Client: The target is the toxin ParE1/3/4 from Burkholderiales: MAKKPILQRAKALEDIDESLGYYLQNASPRIAHAFIDALEKAYAHIGKHPLSGSLRYAYELNMPDLRTWPLKRFPHLIFYIETAEHIEIWRVLHQQRDIPSWMHSTT

The starting nanobody is: QVQLQESGGGLVEAGGSLRLSCLGSGLTNSFLLMGWFRQAPGKEREFVASITGRGSYTNYADSVKGRFTISRDNAKNTVYLQMSSLKPEDTAVYYCAGPAPFKDGVWGQGTQVTVSS

The predicted pose of the binder on its target:
Amino acid sequence: MAKKPILQRAKALEDIDESLGYYLQNASPRIAHAFIDALEKAYAHIGKHPLSGSLRYAYELNMPDLRTWPLKRFPHLIFYIETAEHIEIWRVLHQQRDIPSWMHSTT
Amino acid sequence: QVQLQESGGGLVEAGGSLRLSCLGSGLTNSFLLMGWFRQAPGKEREFVASITGRGSYTNYADSVKGRFTISRDNAKNTVYLQMSSLKPEDTAVYYCAGPAPFKDGVWGQGTQVTVSS
Repeated sequence: MAKKPILQRAKALEDIDESLGYYLQNASPRIAHAFIDALEKAYAHIGKHPLSGSLRYAYELNMPDLRTWPLKRFPHLIFYIETAEHIEIWRVLHQQRDIPSWMHSTT
Repeated sequence: QVQLQESGGGLVEAGGSLRLSCLGSGLTNSFLLMGWFRQAPGKEREFVASITGRGSYTNYADSVKGRFTISRDNAKNTVYLQMSSLKPEDTAVYYCAGPAPFKDGVWGQGTQVTVSS
């Protein structure tokens, strides 16, 4: 079973930094580690099954290939696009804080 | 395969400065959270500092706040620990670790720092 390589764009890495900073400052190193673990497991899934992500936001953002996949046990969505050679991680956003509520109403 | 190699340790007089480097190779997402730890003879390994993957957030043990600065240069795959106002109690083997420095992370071999009075 082939797994397509993951590339994280700069903005996605900034999103991850913000989430890790939040958990390190307001929870614990254990929770920050759990977030990294959840992210790595989600990336493994996306790499094996790139078409499994939701197209829920593709129209609203005018990005027809944009898919999302949720983090297990965290309120974040991974936004990604599959290309011929890679899967590009575009954003990792907290659903309640980082995604405007008007976007959640368009399916 | 991810590998970490520390360098920059040595003998320094109290009040002096030293910069440690941690070079990573074989990198993937493993460096989303990097840290420095230290272990003095006969003591448990202790946390010194950590830095997030883009460097936006840092954290320090109380014993080193104001004296040590963690930083990174992602173009060089390197994390640094700038140590200033060194004290004899800073004498230890210093290790870098990532991506999960507390349990399942990758650890370097360590570099000795000795602070003389």

Consultant: All the structures and binding changes here come from prediction, not measurement.

Client: Numbering straight along each chain, what does L32N/L33K/G53D/P99V do to the nanobody?

Consultant: It is predicted to bind far worse, and has no reliable pose. Originally, CDR1's L32 rests against target I16 and I36, L33 against target L24 and I36, and the backbone of CDR2's G53 hydrogen-bonds to target D17. Polar groups on that hydrophobic patch, or an acid beside D17, could be responsible, but the four mutations cannot be separated. The starting design remains the baseline.

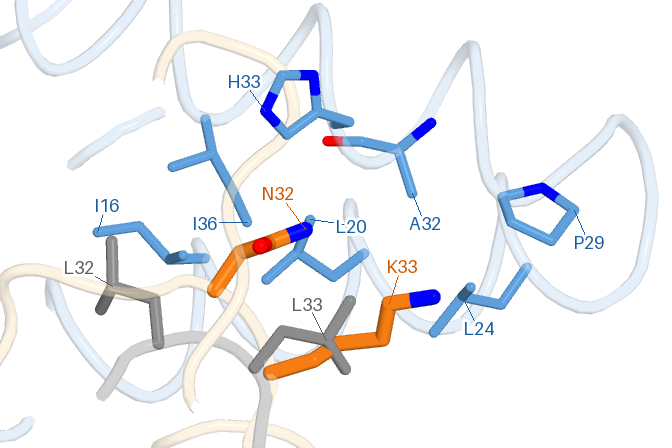
L32N/L33K laid onto the earlier pose near target I16, L24 and I36, with old side chains gray, new ones orange and target residues blue. Dashes in these pictures mark polar contacts in a single prediction; the discussion ignores those that don't recur across predictions.

Client: What about R54I alone, in CDR2?

Consultant: This candidate is a better predicted binder and becomes the baseline. Isoleucine gives up arginine's salt bridge with target E14 but keeps the packing on L13, E14 and D17 and the backbone hydrogen bond to D17. A compact hydrophobic side chain seems worth more against this helix than the charge pair.

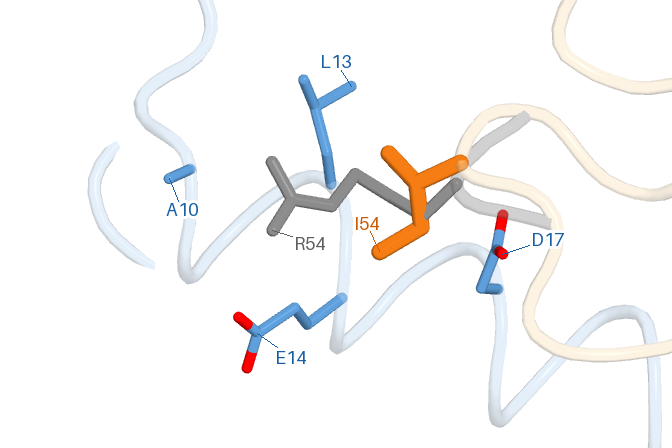
R54I beside target L13, E14 and D17.

Client: And adding G55K/A100N?

Consultant: The pair is predicted to be harmless but no help, so neither is kept. The binder's K55 adds a salt bridge with target E18, and N100 in CDR3 hydrogen-bonds to target E40, which alanine only grazed. Meanwhile the binder's S56 loses its hydrogen bonds to target D17, which may offset the gains.

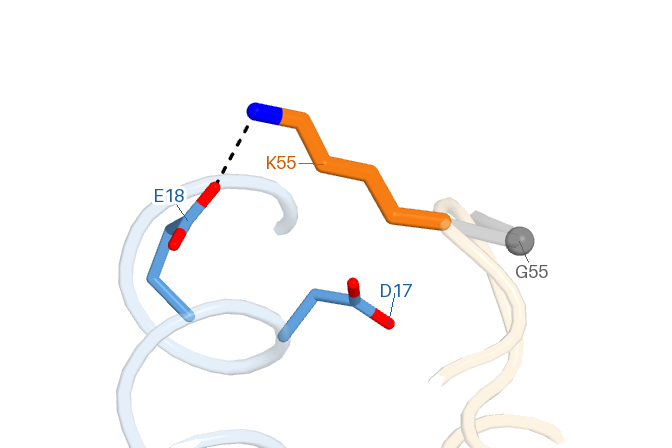
G55K with target D17 and E18.

Client: How does L33M/I54F/Y57H/P99D fare?

Consultant: It is a much poorer predicted binder, and is dropped. No dependable pose emerges, so I can only describe what is disturbed: L33 on target L24 and I36, I54 on target L13, Y57 along target D17, E18 and G21, and P99 on target H33. Any of these could matter.

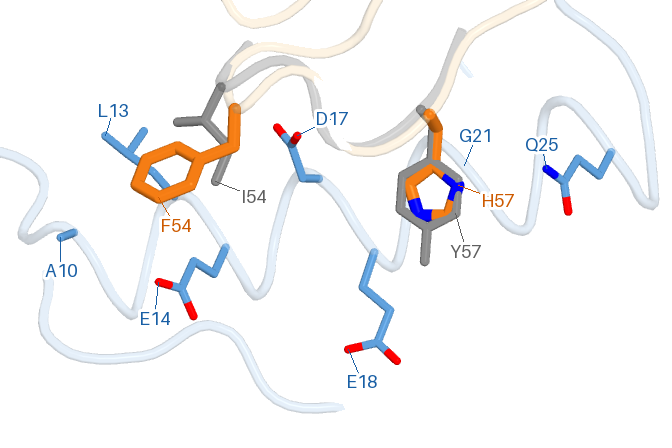
I54F/Y57H near target L13, D17, E18 and G21.

Client: What happens with G55K/P99T?

Consultant: This one is predicted to bind better, and both mutations enter the baseline. K55 keeps glycine's backbone bond to target D17, and also lies against target E18 and forms a salt bridge with it, a natural match for this acidic stretch. T99 touches target H33 as proline did, while framework F47 gains contact with target P29. Since G55K brought no gain alongside A100N, I cannot credit the lysine alone.

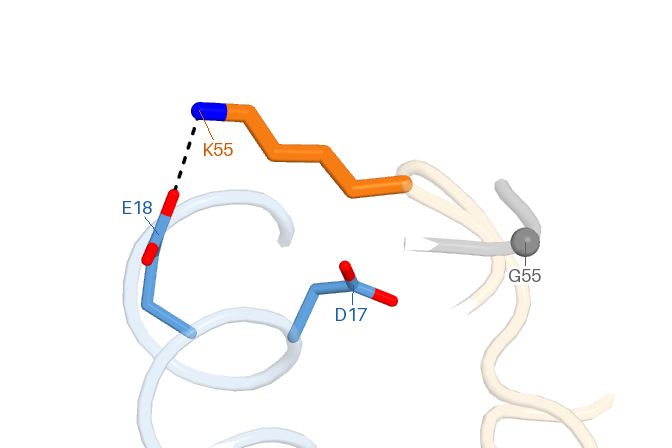
G55K at target D17 and E18, with the old binder laid onto the new pose.

Client: What does F102K do in CDR3?

Consultant: It is predicted to be harmful, so phenylalanine stays. In the baseline, F102 lies against target E40, Y43 and A44, and its backbone hydrogen-bonds to E40. Lysine holds no lasting contact, despite that nearby acid. The site appears to want a broad nonpolar surface more than a positive charge.

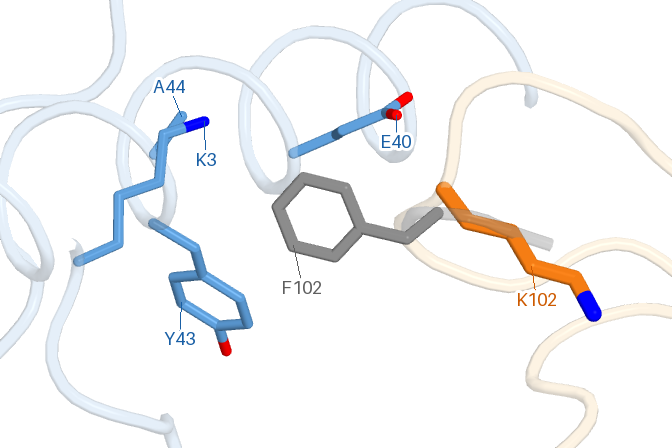
F102K near target E40, Y43 and A44.

Client: And the smaller side chains of L33V/T99S?

Consultant: They are predicted to bind worse, and the baseline stands. Valine keeps target L24 and picks up L20, but loses leucine's contacts with target H33 and I36. Serine only brushes the histidine that threonine rested against. Shortening both may leave this patch poorly filled, though neither mutation is isolated.

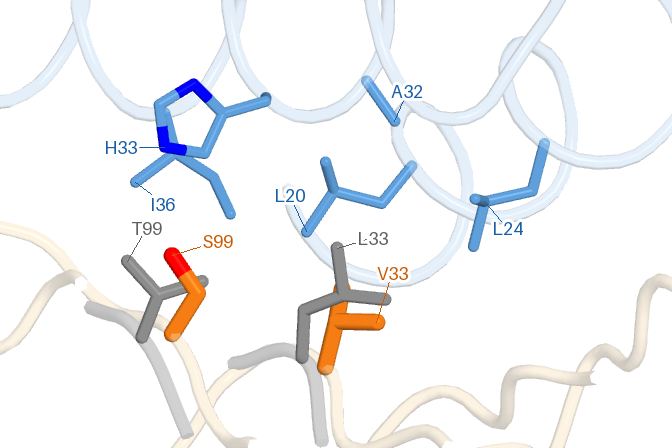
L33V/T99S among target L20, L24, H33 and I36.

Client: Where does T52S/T99S/P101I/D104N land?

Consultant: Predicted binding is about the same, and nothing is carried forward. S52 keeps the hydrogen bond to target D17 but loses threonine's packing on L20. S99 hydrogen-bonds to target H33, and I101 trades target I36 for L39. N104 replaces an acid uncomfortably close to target D37 and E40 with an amide that bonds to both. That looks favorable, yet the contacts do not explain why no gain follows.

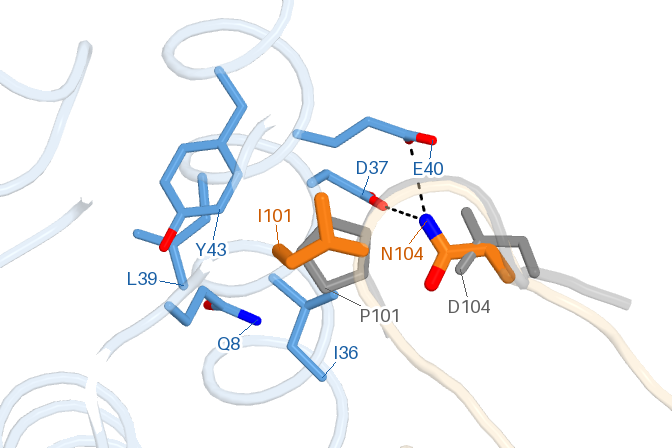
P101I/D104N near target D37, L39, E40 and Y43.

Client: What about I54N/F102L?

Consultant: That candidate is predicted to bind far worse, with no trustworthy pose, and is set aside. It removes the hydrophobic side chain against target L13 and the aromatic ring against target Y43. Weakening the CDR2 and CDR3 contacts together may be too much.

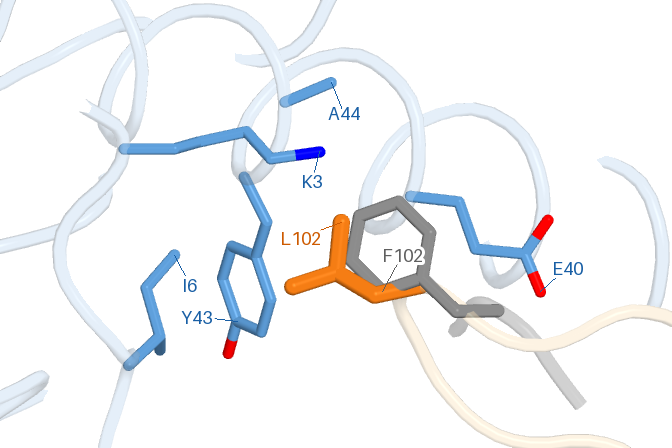
F102L beside target E40, Y43 and A44.

Client: Does A100N do anything by itself?

Consultant: It is predicted to be harmless, without earning a place in the baseline. Asparagine, like alanine, only skims target I36. The binder's F102 shifts from target E40 toward I6 and Q8, apparently an even exchange.

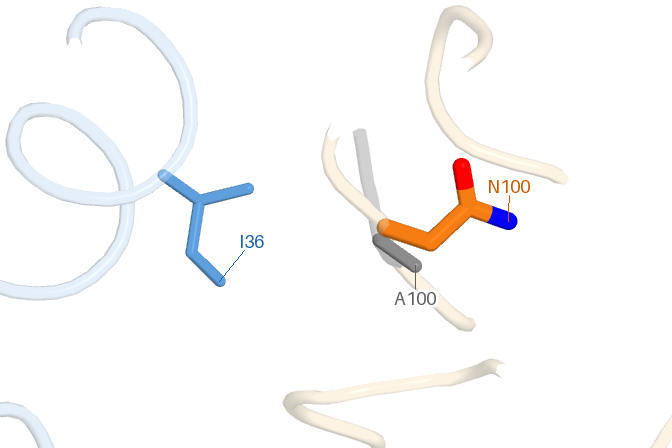
A100N next to target I36.

Client: How about G53A/Y57L/T58N/P101L?

Consultant: It is neither a better nor a poorer predicted binder, so the baseline holds. A53 preserves the backbone bond to target D17. L57 still touches target G21 but loses tyrosine's hydrogen bond to E18, while N58 gains a backbone bond to target Q25. L101 swaps target I36 for L39 and stays on E40 and Y43. Gains and losses may cancel.

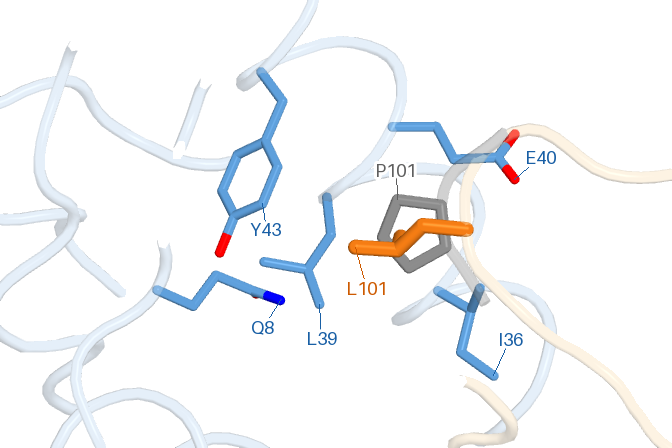
P101L with target I36, L39, E40 and Y43.

Client: And N29S/A100N?

Consultant: Predicted binding is essentially unchanged, and the pair is not kept. Neither asparagine nor serine at CDR1 position 29 holds a lasting contact, and N100 again only grazes target I36. Both positions seem peripheral in this pose.

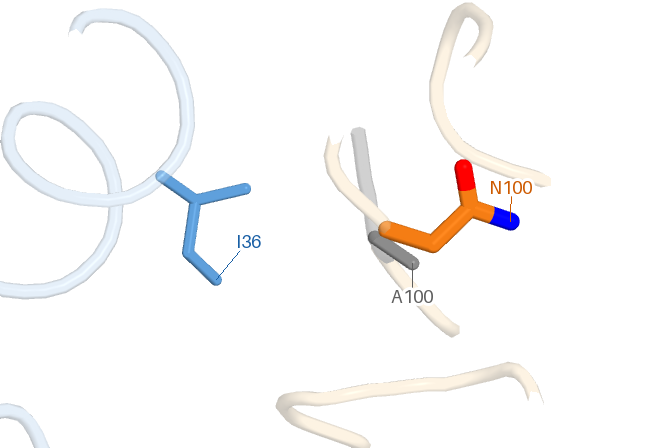
A100N alongside target I36.

Client: What comes of L32D/N59Y?

Consultant: The pair is predicted to be harmful and is discarded. Aspartate gives up leucine's packing on target I16 and I36, leaving a charge at the edge of a hydrophobic patch. Y59 still meets target L24 and P29 but loses asparagine's hydrogen bond to the L24 backbone. Either could account for the decline.

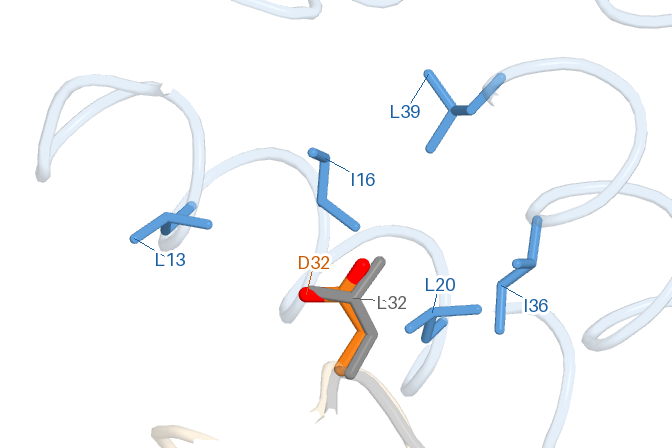
L32D near target L13, I16, L20 and I36.

Client: What of N59D/F102L?

Consultant: This is a poorer predicted binder, leaving the baseline in place. D59 loses the bond to target L24's backbone and the contact with P29. Unlike asparagine, aspartate has no side-chain hydrogen to donate, which may explain the missing bond. L102 keeps target Y43 and reaches I6, but lets go of E40 and A44.

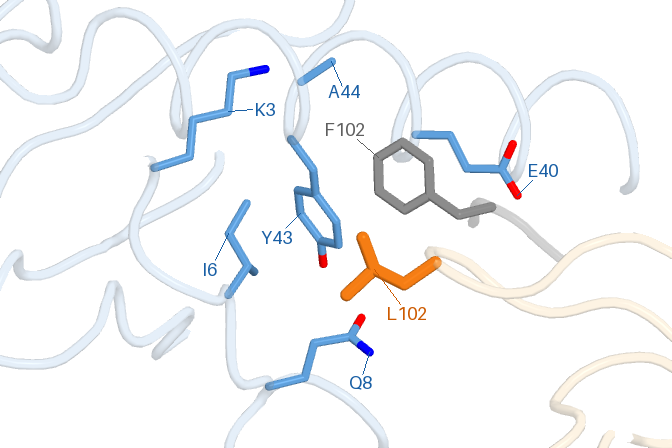
F102L among target I6, E40, Y43 and A44.

Client: Suppose both positions 33 and 54 turn aromatic, with L33F/I54F?

Consultant: The candidate is predicted to bind much worse, cannot be placed with confidence, and is dropped. The baseline's L33 sits on target L24, H33 and I36, and its I54 on target L13, E14 and D17. Rigid rings may fit poorly at one or both sites, although that is a guess without a pose.

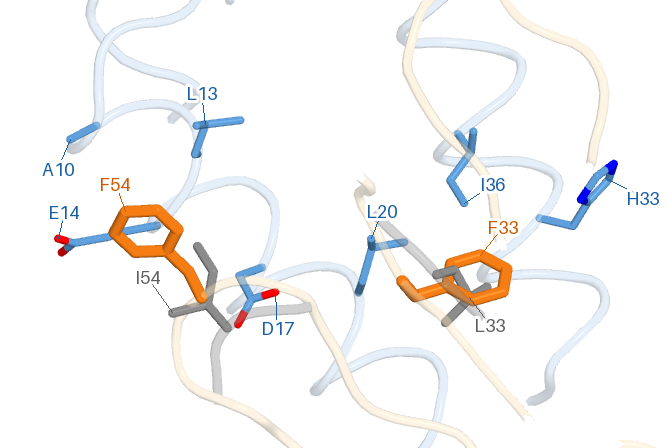
L33F/I54F near target L13, D17, H33 and I36.

Client: How does L32S/T99S/A100N/G105T do?

Consultant: It is predicted to bind better, and all four mutations join the baseline. S99 hydrogen-bonds to target H33 and touches I36. T105 also bonds to that histidine, where glycine made no lasting contact. S32 gives up leucine's packing on target I16 and I36, so that packing is apparently dispensable here, and N100 stays peripheral. Hydroxyls around the histidine are a plausible source of the gain, but T99S did not help in earlier combinations, and G105T is not isolated.

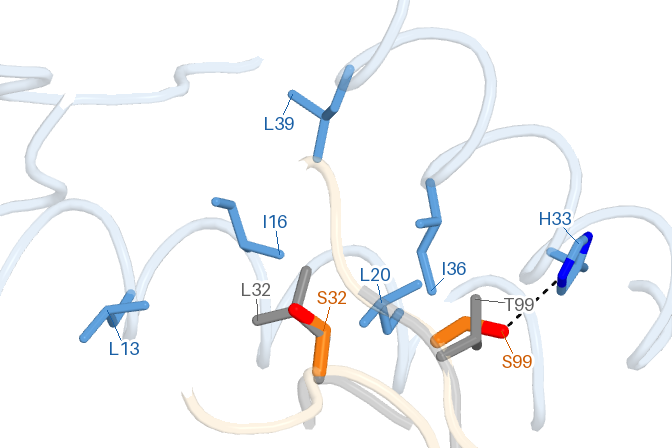
L32S/T99S near target I16, L20, H33 and I36.

Client: What about L33Y/G53P?

Consultant: It is predicted to bind worse, so neither is adopted. Tyrosine retains leucine's contacts with target A32 and I36 and adds L24. Proline, which has no backbone NH, loses glycine's hydrogen bond to target D17. That is the more visible defect, though the tyrosine may contribute.

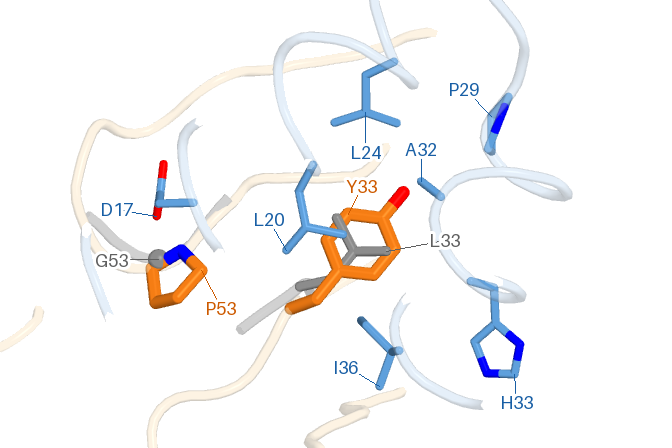
L33Y/G53P with target D17, L24, A32 and I36.

Client: And L33F/S56D/Y57E/K103R?

Consultant: It is a far poorer predicted binder with no credible pose, and is not kept. The CDR2 mutations put acids near target D17 and E18 and remove the tyrosine that bonds to E18, so repulsion is plausible. F33 also adds bulk against target A32 and I36, while the replaced K103 only brushed target E40.

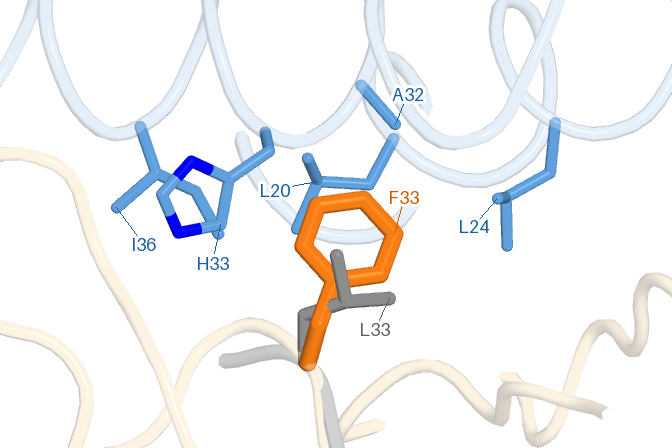
L33F laid onto the earlier pose near target L24, A32 and I36.

Client: Which design comes out best overall?

Consultant: The one carrying L32S/R54I/G55K/P99S/A100N/G105T, which has a confidently modelled interface and is predicted to bind far better than the start: QVQLQESGGGLVEAGGSLRLSCLGSGLTNSFSLMGWFRQAPGKEREFVASITGIKSYTNYADSVKGRFTISRDNAKNTVYLQMSSLKPEDTAVYYCAGSNPFKDTVWGQGTQVTVSS

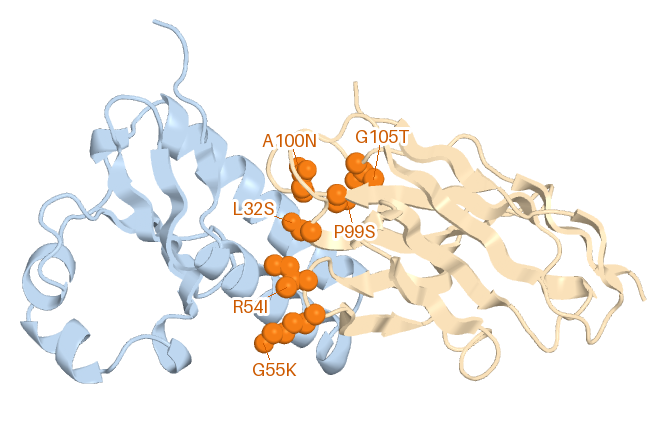
The final complex, with the target pale blue, the binder pale orange and side chains that differ from the start as orange spheres.

Client: So what does this target want from a binder?

Consultant: The predictions favor a CDR2 that wraps around target D17, bonding to it through T52 and the backbone of residues 53 to 55. They favor a small residue at binder position 53, isoleucine at 54 against target L13, lysine at 55 and tyrosine at 57 toward target E18, and asparagine at 59 for the backbone of target L24.

On the neighboring helix, they favor leucine at binder position 33 against target A32 and I36, small hydroxyl side chains at 99 and 105 for target H33, a nonpolar residue at 101, and phenylalanine at 102 against target Y43. Binder positions 29 and 100 look tolerant.

The clearest thing to avoid is lysine at 102. The predictions also lean against proline at 53, acids in CDR2 or at 32, phenylalanine or asparagine at 54, and replacing L33, although those mutations only appear in combinations, so their individual costs remain uncertain.